Designing a minibinder against a putative colanic acid biosynthesis acetyltransferase

This site on a bacterial putative colanic acid biosynthesis acetyltransferase poses a mixed chemical problem. Aromatic and aliphatic side chains offer greasy surface to bury, positively charged residues lie among them, and a neighbouring strand presents backbone groups that need hydrogen-bond partners. The starting design, a 72-residue minibinder, meets the site with a strand and three helices. All structures and effects described here come from computer prediction, and none is measured.

Target sequence: MHAWRRFLLRCFGARIGTGAHPYPKCRVWAPWNLVMGAHSCLADHVDCYSVAPITIGAYATVSQYSYLCAATHDYSADDFALRPKPITIGARAWVAADAFVGPGVTVGEGAVVGARASVFKDVPAWAVVGGNPARFLKWRVIRDGTTERS

Starting binder: PGYELLLILTEDGAEPEVKSDDPAIVRFIHRPVRAQTYEDVAELAEEFARDGNASRALRALIANVRKVLAQQ

Predicted starting complex, target first:
Amino acid sequence: MHAWRRFLLRCFGARIGTGAHPYPKCRVWAPWNLVMGAHSCLADHVDCYSVAPITIGAYATVSQYSYLCAATHDYSADDFALRPKPITIGARAWVAADAFVGPGVTVGEGAVVGARASVFKDVPAWAVVGGNPARFLKWRVIRDGTTERS
Amino acid sequence: PGYELLLILTEDGAEPEVKSDDPAIVRFIHRPVRAQTYEDVAELAEEFARDGNASRALRALIANVRKVLAQQ
Repeated sequence: MHAWRRFLLRCFGARIGTGAHPYPKCRVWAPWNLVMGAHSCLADHVDCYSVAPITIGAYATVSQYSYLCAATHDYSADDFALRPKPITIGARAWVAADAFVGPGVTVGEGAVVGARASVFKDVPAWAVVGGNPARFLKWRVIRDGTTERS
Repeated sequence: PGYELLLILTEDGAEPEVKSDDPAIVRFIHRPVRAQTYEDVAELAEEFARDGNASRALRALIANVRKVLAQQ
């Protein structure tokens, strides 16, 4: 049961939807910046670097060992300034295992980020991307989305 | 809030891990290892709320705990 972990996250100011599954071993920075939609999932060992807002849409899954990195440093600035930029994981999206999602990225509704991908640009809704840097691979096909037989 | 905080989620019944630059917040969170129900957490929040010297960050956390409990 994830009820205790949902309660703890809410106590630290996170907005956690009904039935969301925050797994043990997740690292959640500044939890008041996290939104988990209903029935969303942060699997074990996800690093949720929410120093800027991170929104996980309903029914979205972020699989184990993935890193949602909502900040970078300005290496051209004398003070090496931290630059927070929000991340959005769209409803029904799947960020597969051990992926990196960079600051300011929107992963569109229903999109798939392949395992060990590194995403630095927005992912269109229902796209499947992979690799480092992540590139478009194909459109996602859902249950009754197979091509009609002729 | 105006404090750095890392929350590491744990299994049910295990003490949550919190790293924060406010040691009072760390002490508050580590007390809930005995908290197995919402009533236990409410009692802890009331105990800490009576501390007249509680830091601004700890008071904000306690207020948020009370808000969450009231929504149950």

Trial 1 changes binder Ala35 to Trp, at a loop position with no steady target contact. The variant is predicted to bind far worse than the starting design. It has no reliable pose, and the old contacts do not explain the loss, though the loop may lack room for an indole ring.

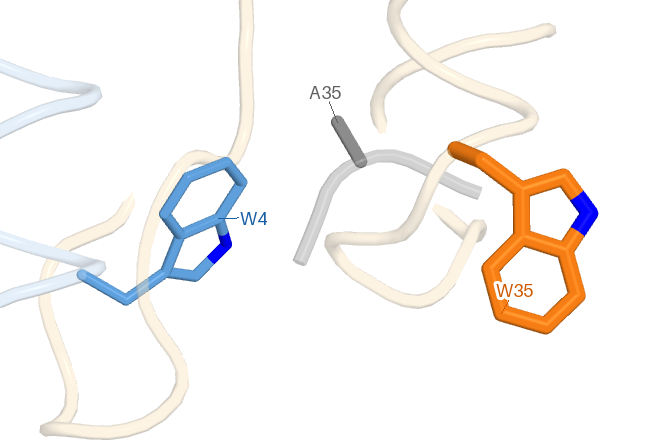
Ala35 to Trp, overlaid on the earlier pose near target Trp4, with the old side chain gray, the new one orange and the target blue. Only one of the repeated predictions is pictured each time, with dashes for its possible hydrogen bonds; only those that persist from model to model count as bonds in the text.

Trial 2 changes binder Ile29 to Tyr. The isoleucine, in the first helix, rests against target Phe12. Put simply, the replacement is expected to make the binder stick less tightly. Its placement becomes uncertain, perhaps because a long ring with a polar tip fits poorly where a compact aliphatic group sat.

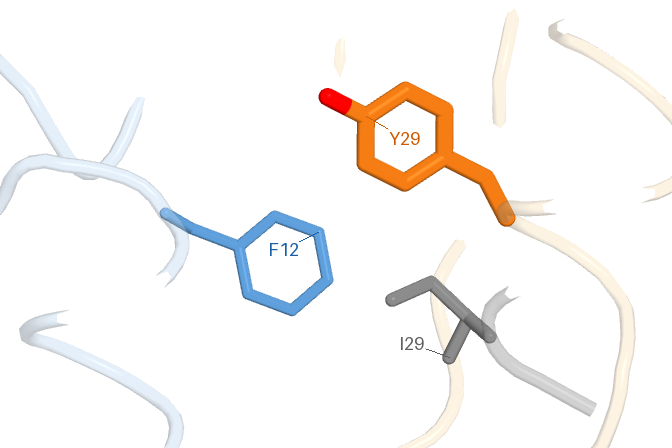
Ile29 to Tyr, with target Phe12.

Trial 3 combines binder Pro1 to Met, Leu5 to Met and Thr10 to Phe. Pro1 touches target Trp32, strand residue Leu5 lies against Phe12, Pro31 and Trp32, and Thr10 hydrogen-bonds through its backbone to Arg5. Following these replacements, the modelled complex is less stable. No dependable pose emerges, and the cost cannot be assigned to any one change.

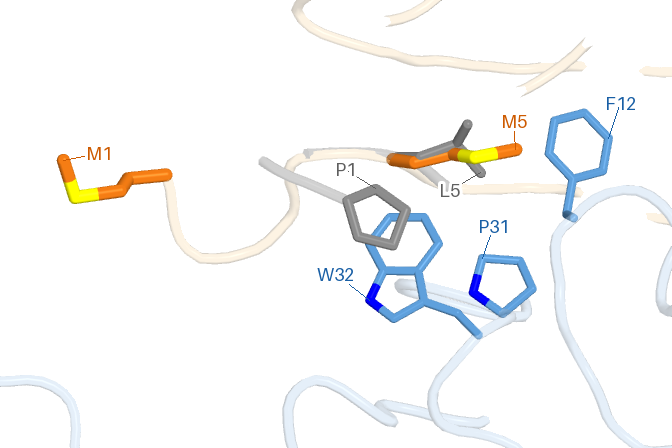
Leu5 to Met and Pro1 to Met, with target Phe12, Pro31 and Trp32.

Trial 4 pairs binder Leu6 to Ile with Ala35 to Thr. Leu6 lies along the target strand at Arg27, Val28 and Trp29, while Ala35 has no lasting partner. In predicted binding, the advantage goes to the running best. The variant's position is unresolved. Both new side chains branch next to the backbone, which could cause crowding, but neither is tested alone.

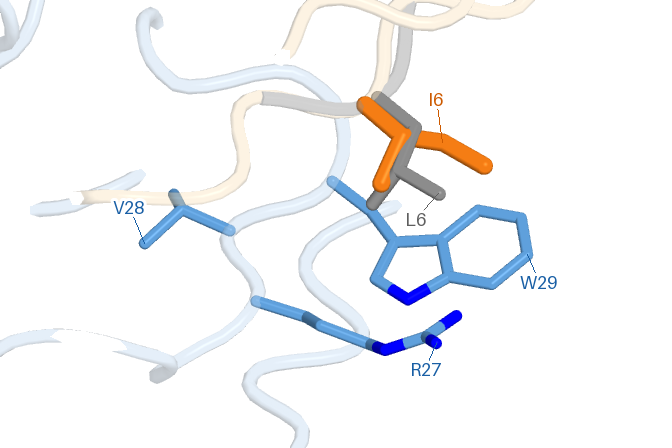
Leu6 to Ile, with target Arg27, Val28 and Trp29.

Trial 5 changes binder Leu9 to Gly. Just past the strand, this leucine contacts target Arg5, Leu9, Pro22 and Cys26, and its backbone pairs with Lys25 and Cys26. Here the binder is predicted to hold the target far more loosely, with no trustworthy pose. Glycine probably both empties a hydrophobic niche and loosens the backbone that makes those hydrogen bonds.

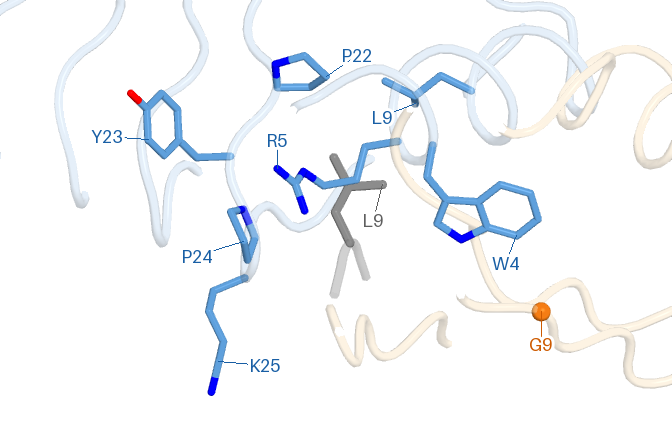
Leu9 to Gly, overlaid on the earlier pose, with target residues including Arg5, Leu9, Pro22 and Lys25.

Trial 6 makes binder Ile8 to Asp and Thr10 to Asp. Ile8 leans on target Lys25, and Thr10 has its backbone bond to Arg5. The variant is computed to bind far worse and cannot be placed reliably. Positive neighbours do not guarantee useful salt bridges: aspartate is costly to strip of water and favors strands poorly, either of which may matter here.

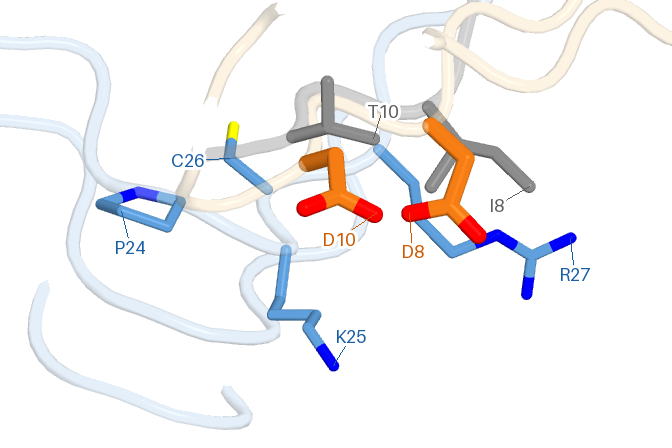
Ile8 to Asp and Thr10 to Asp, with target Pro24, Lys25, Cys26 and Arg27.

Trial 7 changes binder Asn64 to Arg. From the third helix, the asparagine hydrogen-bonds to the backbone of target Arg10 and Cys11. The replacement is expected to weaken the binder's grip. The pose is left in doubt. Arginine is probably too long to reproduce those bonds, and it brings positive charge near target Arg10.

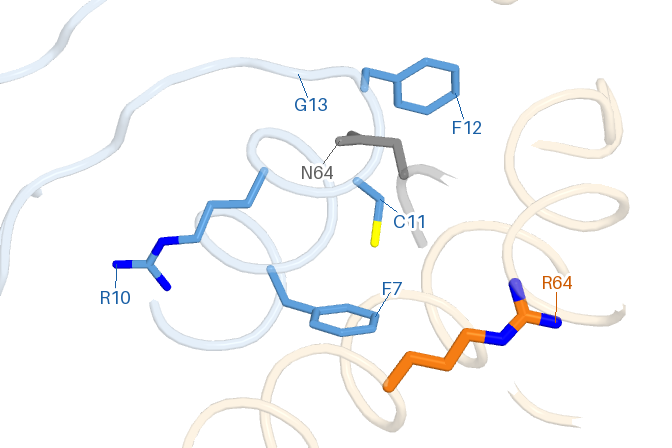
Asn64 to Arg, overlaid on the earlier pose, with target residues including Arg10, Cys11 and Phe12.

Trial 8 changes binder Leu6 to Pro, again at the position facing target Arg27, Val28 and Trp29. With this replacement, the predicted complex is less stable and has no well-defined arrangement. Proline offers less side-chain surface and restricts the backbone, which probably disturbs the middle of the pairing strand.

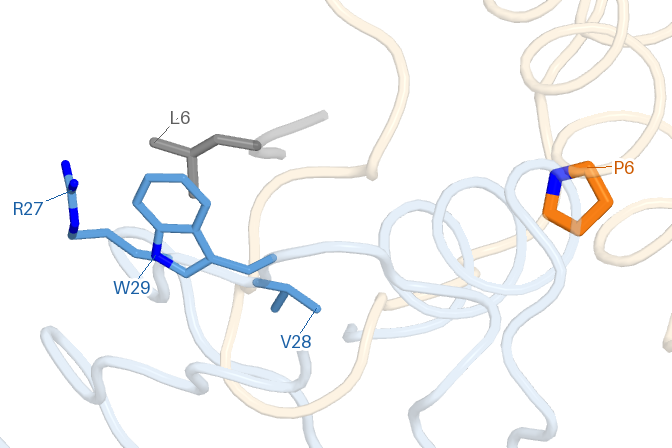
Leu6 to Pro, overlaid on the earlier pose, with target Arg27, Val28 and Trp29.

Trial 9 combines binder Leu5 to Ile, Ile8 to Leu and Ile29 to Asn. Leu5 and Ile29 both touch target Phe12, Leu5 also meets Pro31 and Trp32, and Ile8 touches Lys25. Predicted binding favors the running best by a wide margin. No credible pose results. Disturbed hydrophobic cover over Phe12 is a plausible cause, although the replacements cannot be separated.

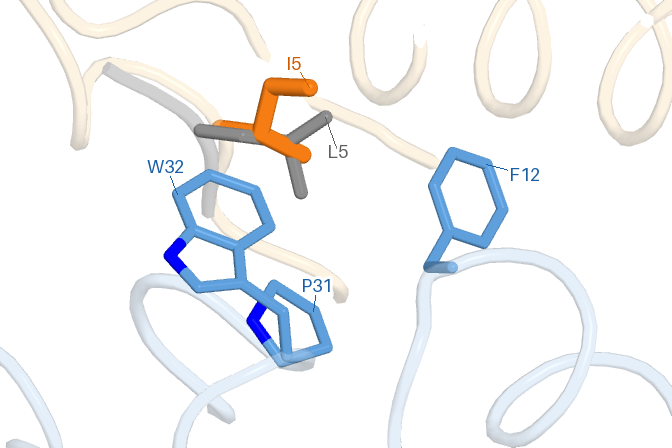
Leu5 to Ile, with target Phe12, Pro31 and Trp32.

Trial 10 makes binder Pro32 to Leu, Ala35 to Leu and Tyr38 to Ala. Pro32, in the first helix, grazes target Trp4, Ala35 has no steady contact, and Tyr38, in the second helix, rests on Phe7. This variant is predicted to bind more tightly and becomes the running best.

Leu32 only brushes target Phe7, and neither Leu35 nor Ala38 has a lasting partner. Binder Leu61 and Asn64 now press against Cys11, while Pro1 loses Trp32 and Val41 loses Trp4 and Phe7. These contacts hardly explain the gain. Removing a proline may steady the helix, but no trial isolates that effect.

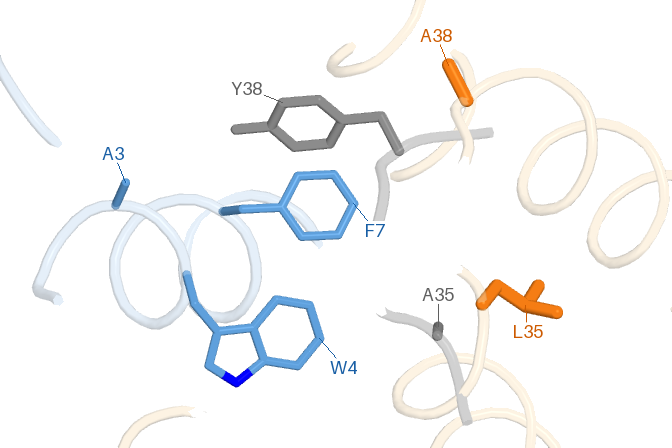
Tyr38 to Ala and Ala35 to Leu, with target Ala3, Trp4 and Phe7.

Trial 11 combines binder Tyr3 to Met, Leu61 to Ile and Asn64 to Leu. In the running best, Tyr3 touches target Trp29, Leu61 covers Cys11 and Phe12, and Asn64 bonds to the Cys11 backbone. The variant is predicted to bind far worse, and its position is undetermined. Leucine cannot supply the asparagine's side-chain hydrogen bond, though the other replacements may share the cost.

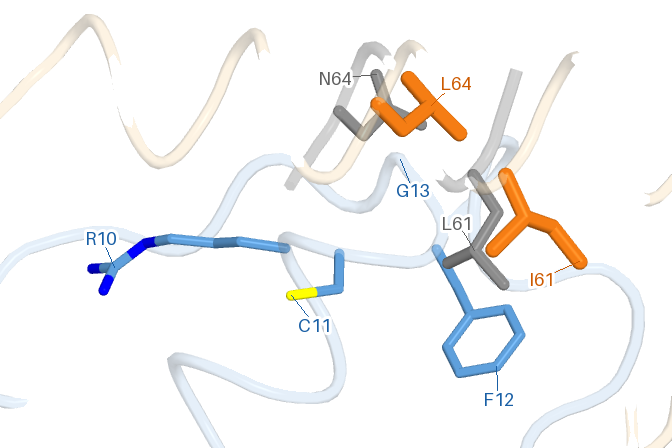
Asn64 to Leu and Leu61 to Ile, with target Arg10, Cys11, Phe12 and Gly13.

Trial 12 changes binder Leu5 to Pro. The leucine sits among target Phe12, Pro31 and Trp32, with a backbone bond to Ala30. In short, the binder is expected to stick less tightly. Proline keeps that bond and still meets Phe12 and Trp32, but loses Pro31, suggesting that its small ring fills the patch incompletely.

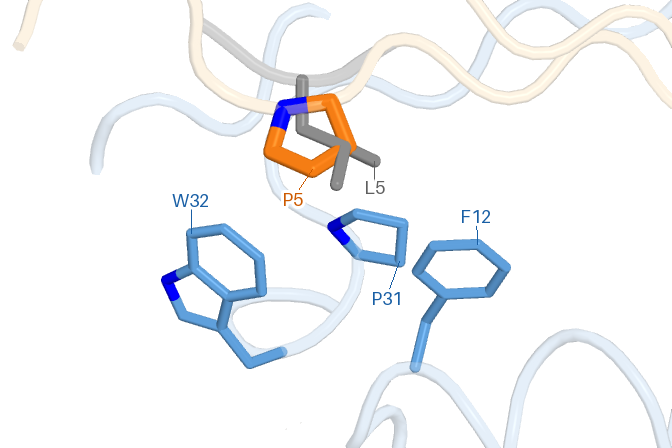
Leu5 to Pro, with target Phe12, Pro31 and Trp32.

Trial 13 makes binder Tyr3 to Phe, Leu5 to Asn and Ile8 to Leu. Tyr3 touches target Trp29, Leu5 occupies the patch around Phe12, and Ile8 only skims Lys25, Cys26 and Arg27. Following these replacements, the modelled complex is more stable, and the variant becomes the running best.

The pose shifts. Binder Phe3 and Pro1 meet target Trp32, while Asn5 has no steady contact. Binder Leu6 leaves Arg27 and Trp29 to take over Phe12 and the Ala30 bond. Binder Leu8 reaches target Leu8, Leu9, Phe12 and Pro31 and pairs with the Val28 backbone. The strand seems to have slid, keeping leucines on the greasy surface, but no single replacement can be credited.

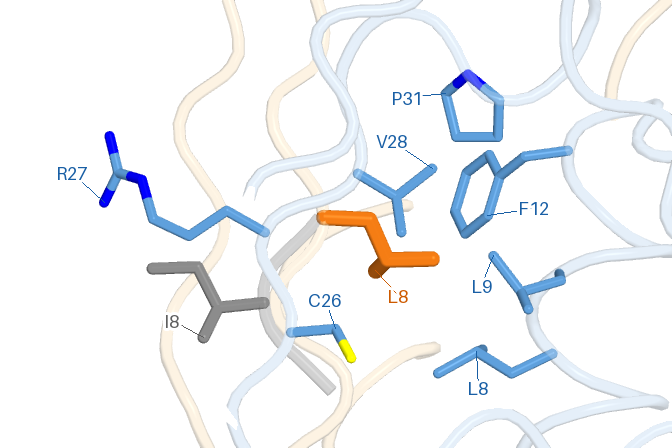
Ile8 to Leu, with target residues including Leu8, Leu9, Phe12, Val28 and Pro31.

Trial 14 makes binder Phe3 to Tyr and Ala38 to Tyr, both starting residues. Phe3 lies against target Trp32, and Ala38 scarcely reaches Trp4. In predicted binding, the advantage goes to the variant, which is carried forward. Tyr3 keeps the Trp32 contact, and Tyr38 spans Trp4 and Phe7. That added aromatic packing is the likelier cause, though it is not tested alone.

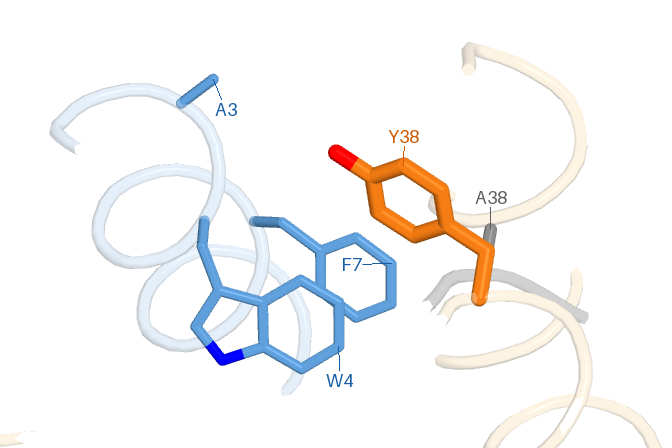
Ala38 to Tyr, with target Ala3, Trp4 and Phe7.

Trial 15 changes binder Asn5 to Leu, where the asparagine has no steady target contact. The binder is predicted to hold the target more tightly, making this the running best. Leu5 regains target Phe12, Pro31, Trp32 and the Ala30 backbone bond. Binder Leu6 returns to Arg27 and Trp29, and Leu7 gains Phe12. Leucine apparently restores the original strand alignment by filling a patch that polar asparagine avoids.

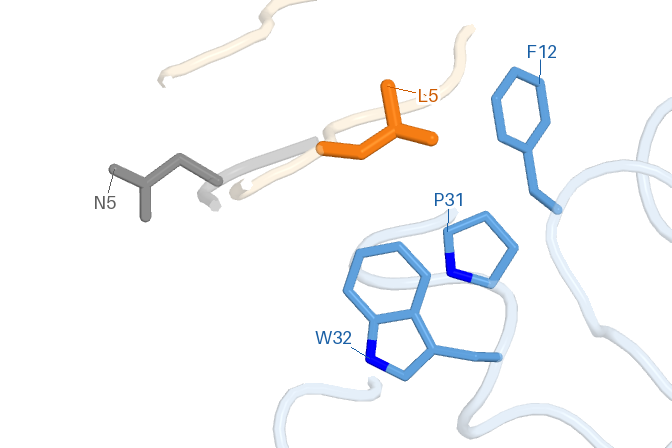
Asn5 to Leu, with target Phe12, Pro31 and Trp32.

Trial 16 changes binder Leu5 to Ala, at the same contact with target Phe12, Pro31 and Trp32. The variant is predicted to bind worse than the running best. Alanine only grazes the target from Val28 through Trp32, so a methyl group seems too small for this patch.

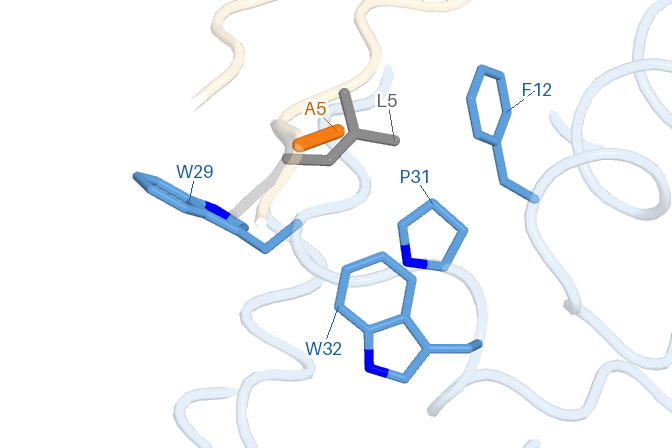
Leu5 to Ala, with target Phe12, Trp29, Pro31 and Trp32.

The best design overall comes from trial 15. It has a confidently modelled interface and is predicted to bind far better than the start, from which it differs by Ile8 to Leu, Pro32 to Leu and Ala35 to Leu. Binder Leu8 now touches target Arg27, Leu32 covers target Leu8 and Phe12, and Leu35 still has no steady contact.

Final binder: PGYELLLLLTEDGAEPEVKSDDPAIVRFIHRLVRLQTYEDVAELAEEFARDGNASRALRALIANVRKVLAQQ

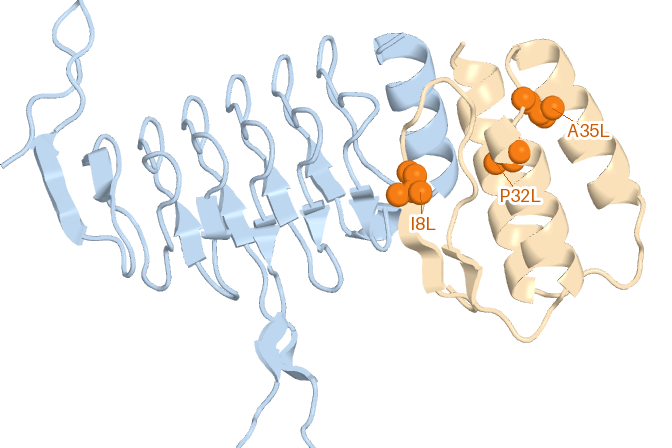
The final complex, with the target pale blue, the binder pale orange and the side chains that differ from the start as orange spheres.

The predictions favor a leucine-rich binder strand whose backbone, at positions 5, 7 and 9, pairs with target Ala30, Val28 and Cys26. Single replacements support leucine at binder positions 5, 6 and 9. Around target Phe12, the best model places aliphatic side chains at binder positions 29, 32 and 61. It sets Tyr38 against target Trp4 and Phe7, Tyr3 against Trp32, and the short polar Asn64 against the backbone of Arg10 and Cys11.

The predictions disfavor proline at binder positions 5 and 6, alanine or asparagine at 5, glycine at 9, tyrosine at 29, tryptophan at 35, arginine at 64, and aspartates together at 8 and 10. Overall, they favor well-fitted hydrophobic side chains around intact backbone hydrogen bonds.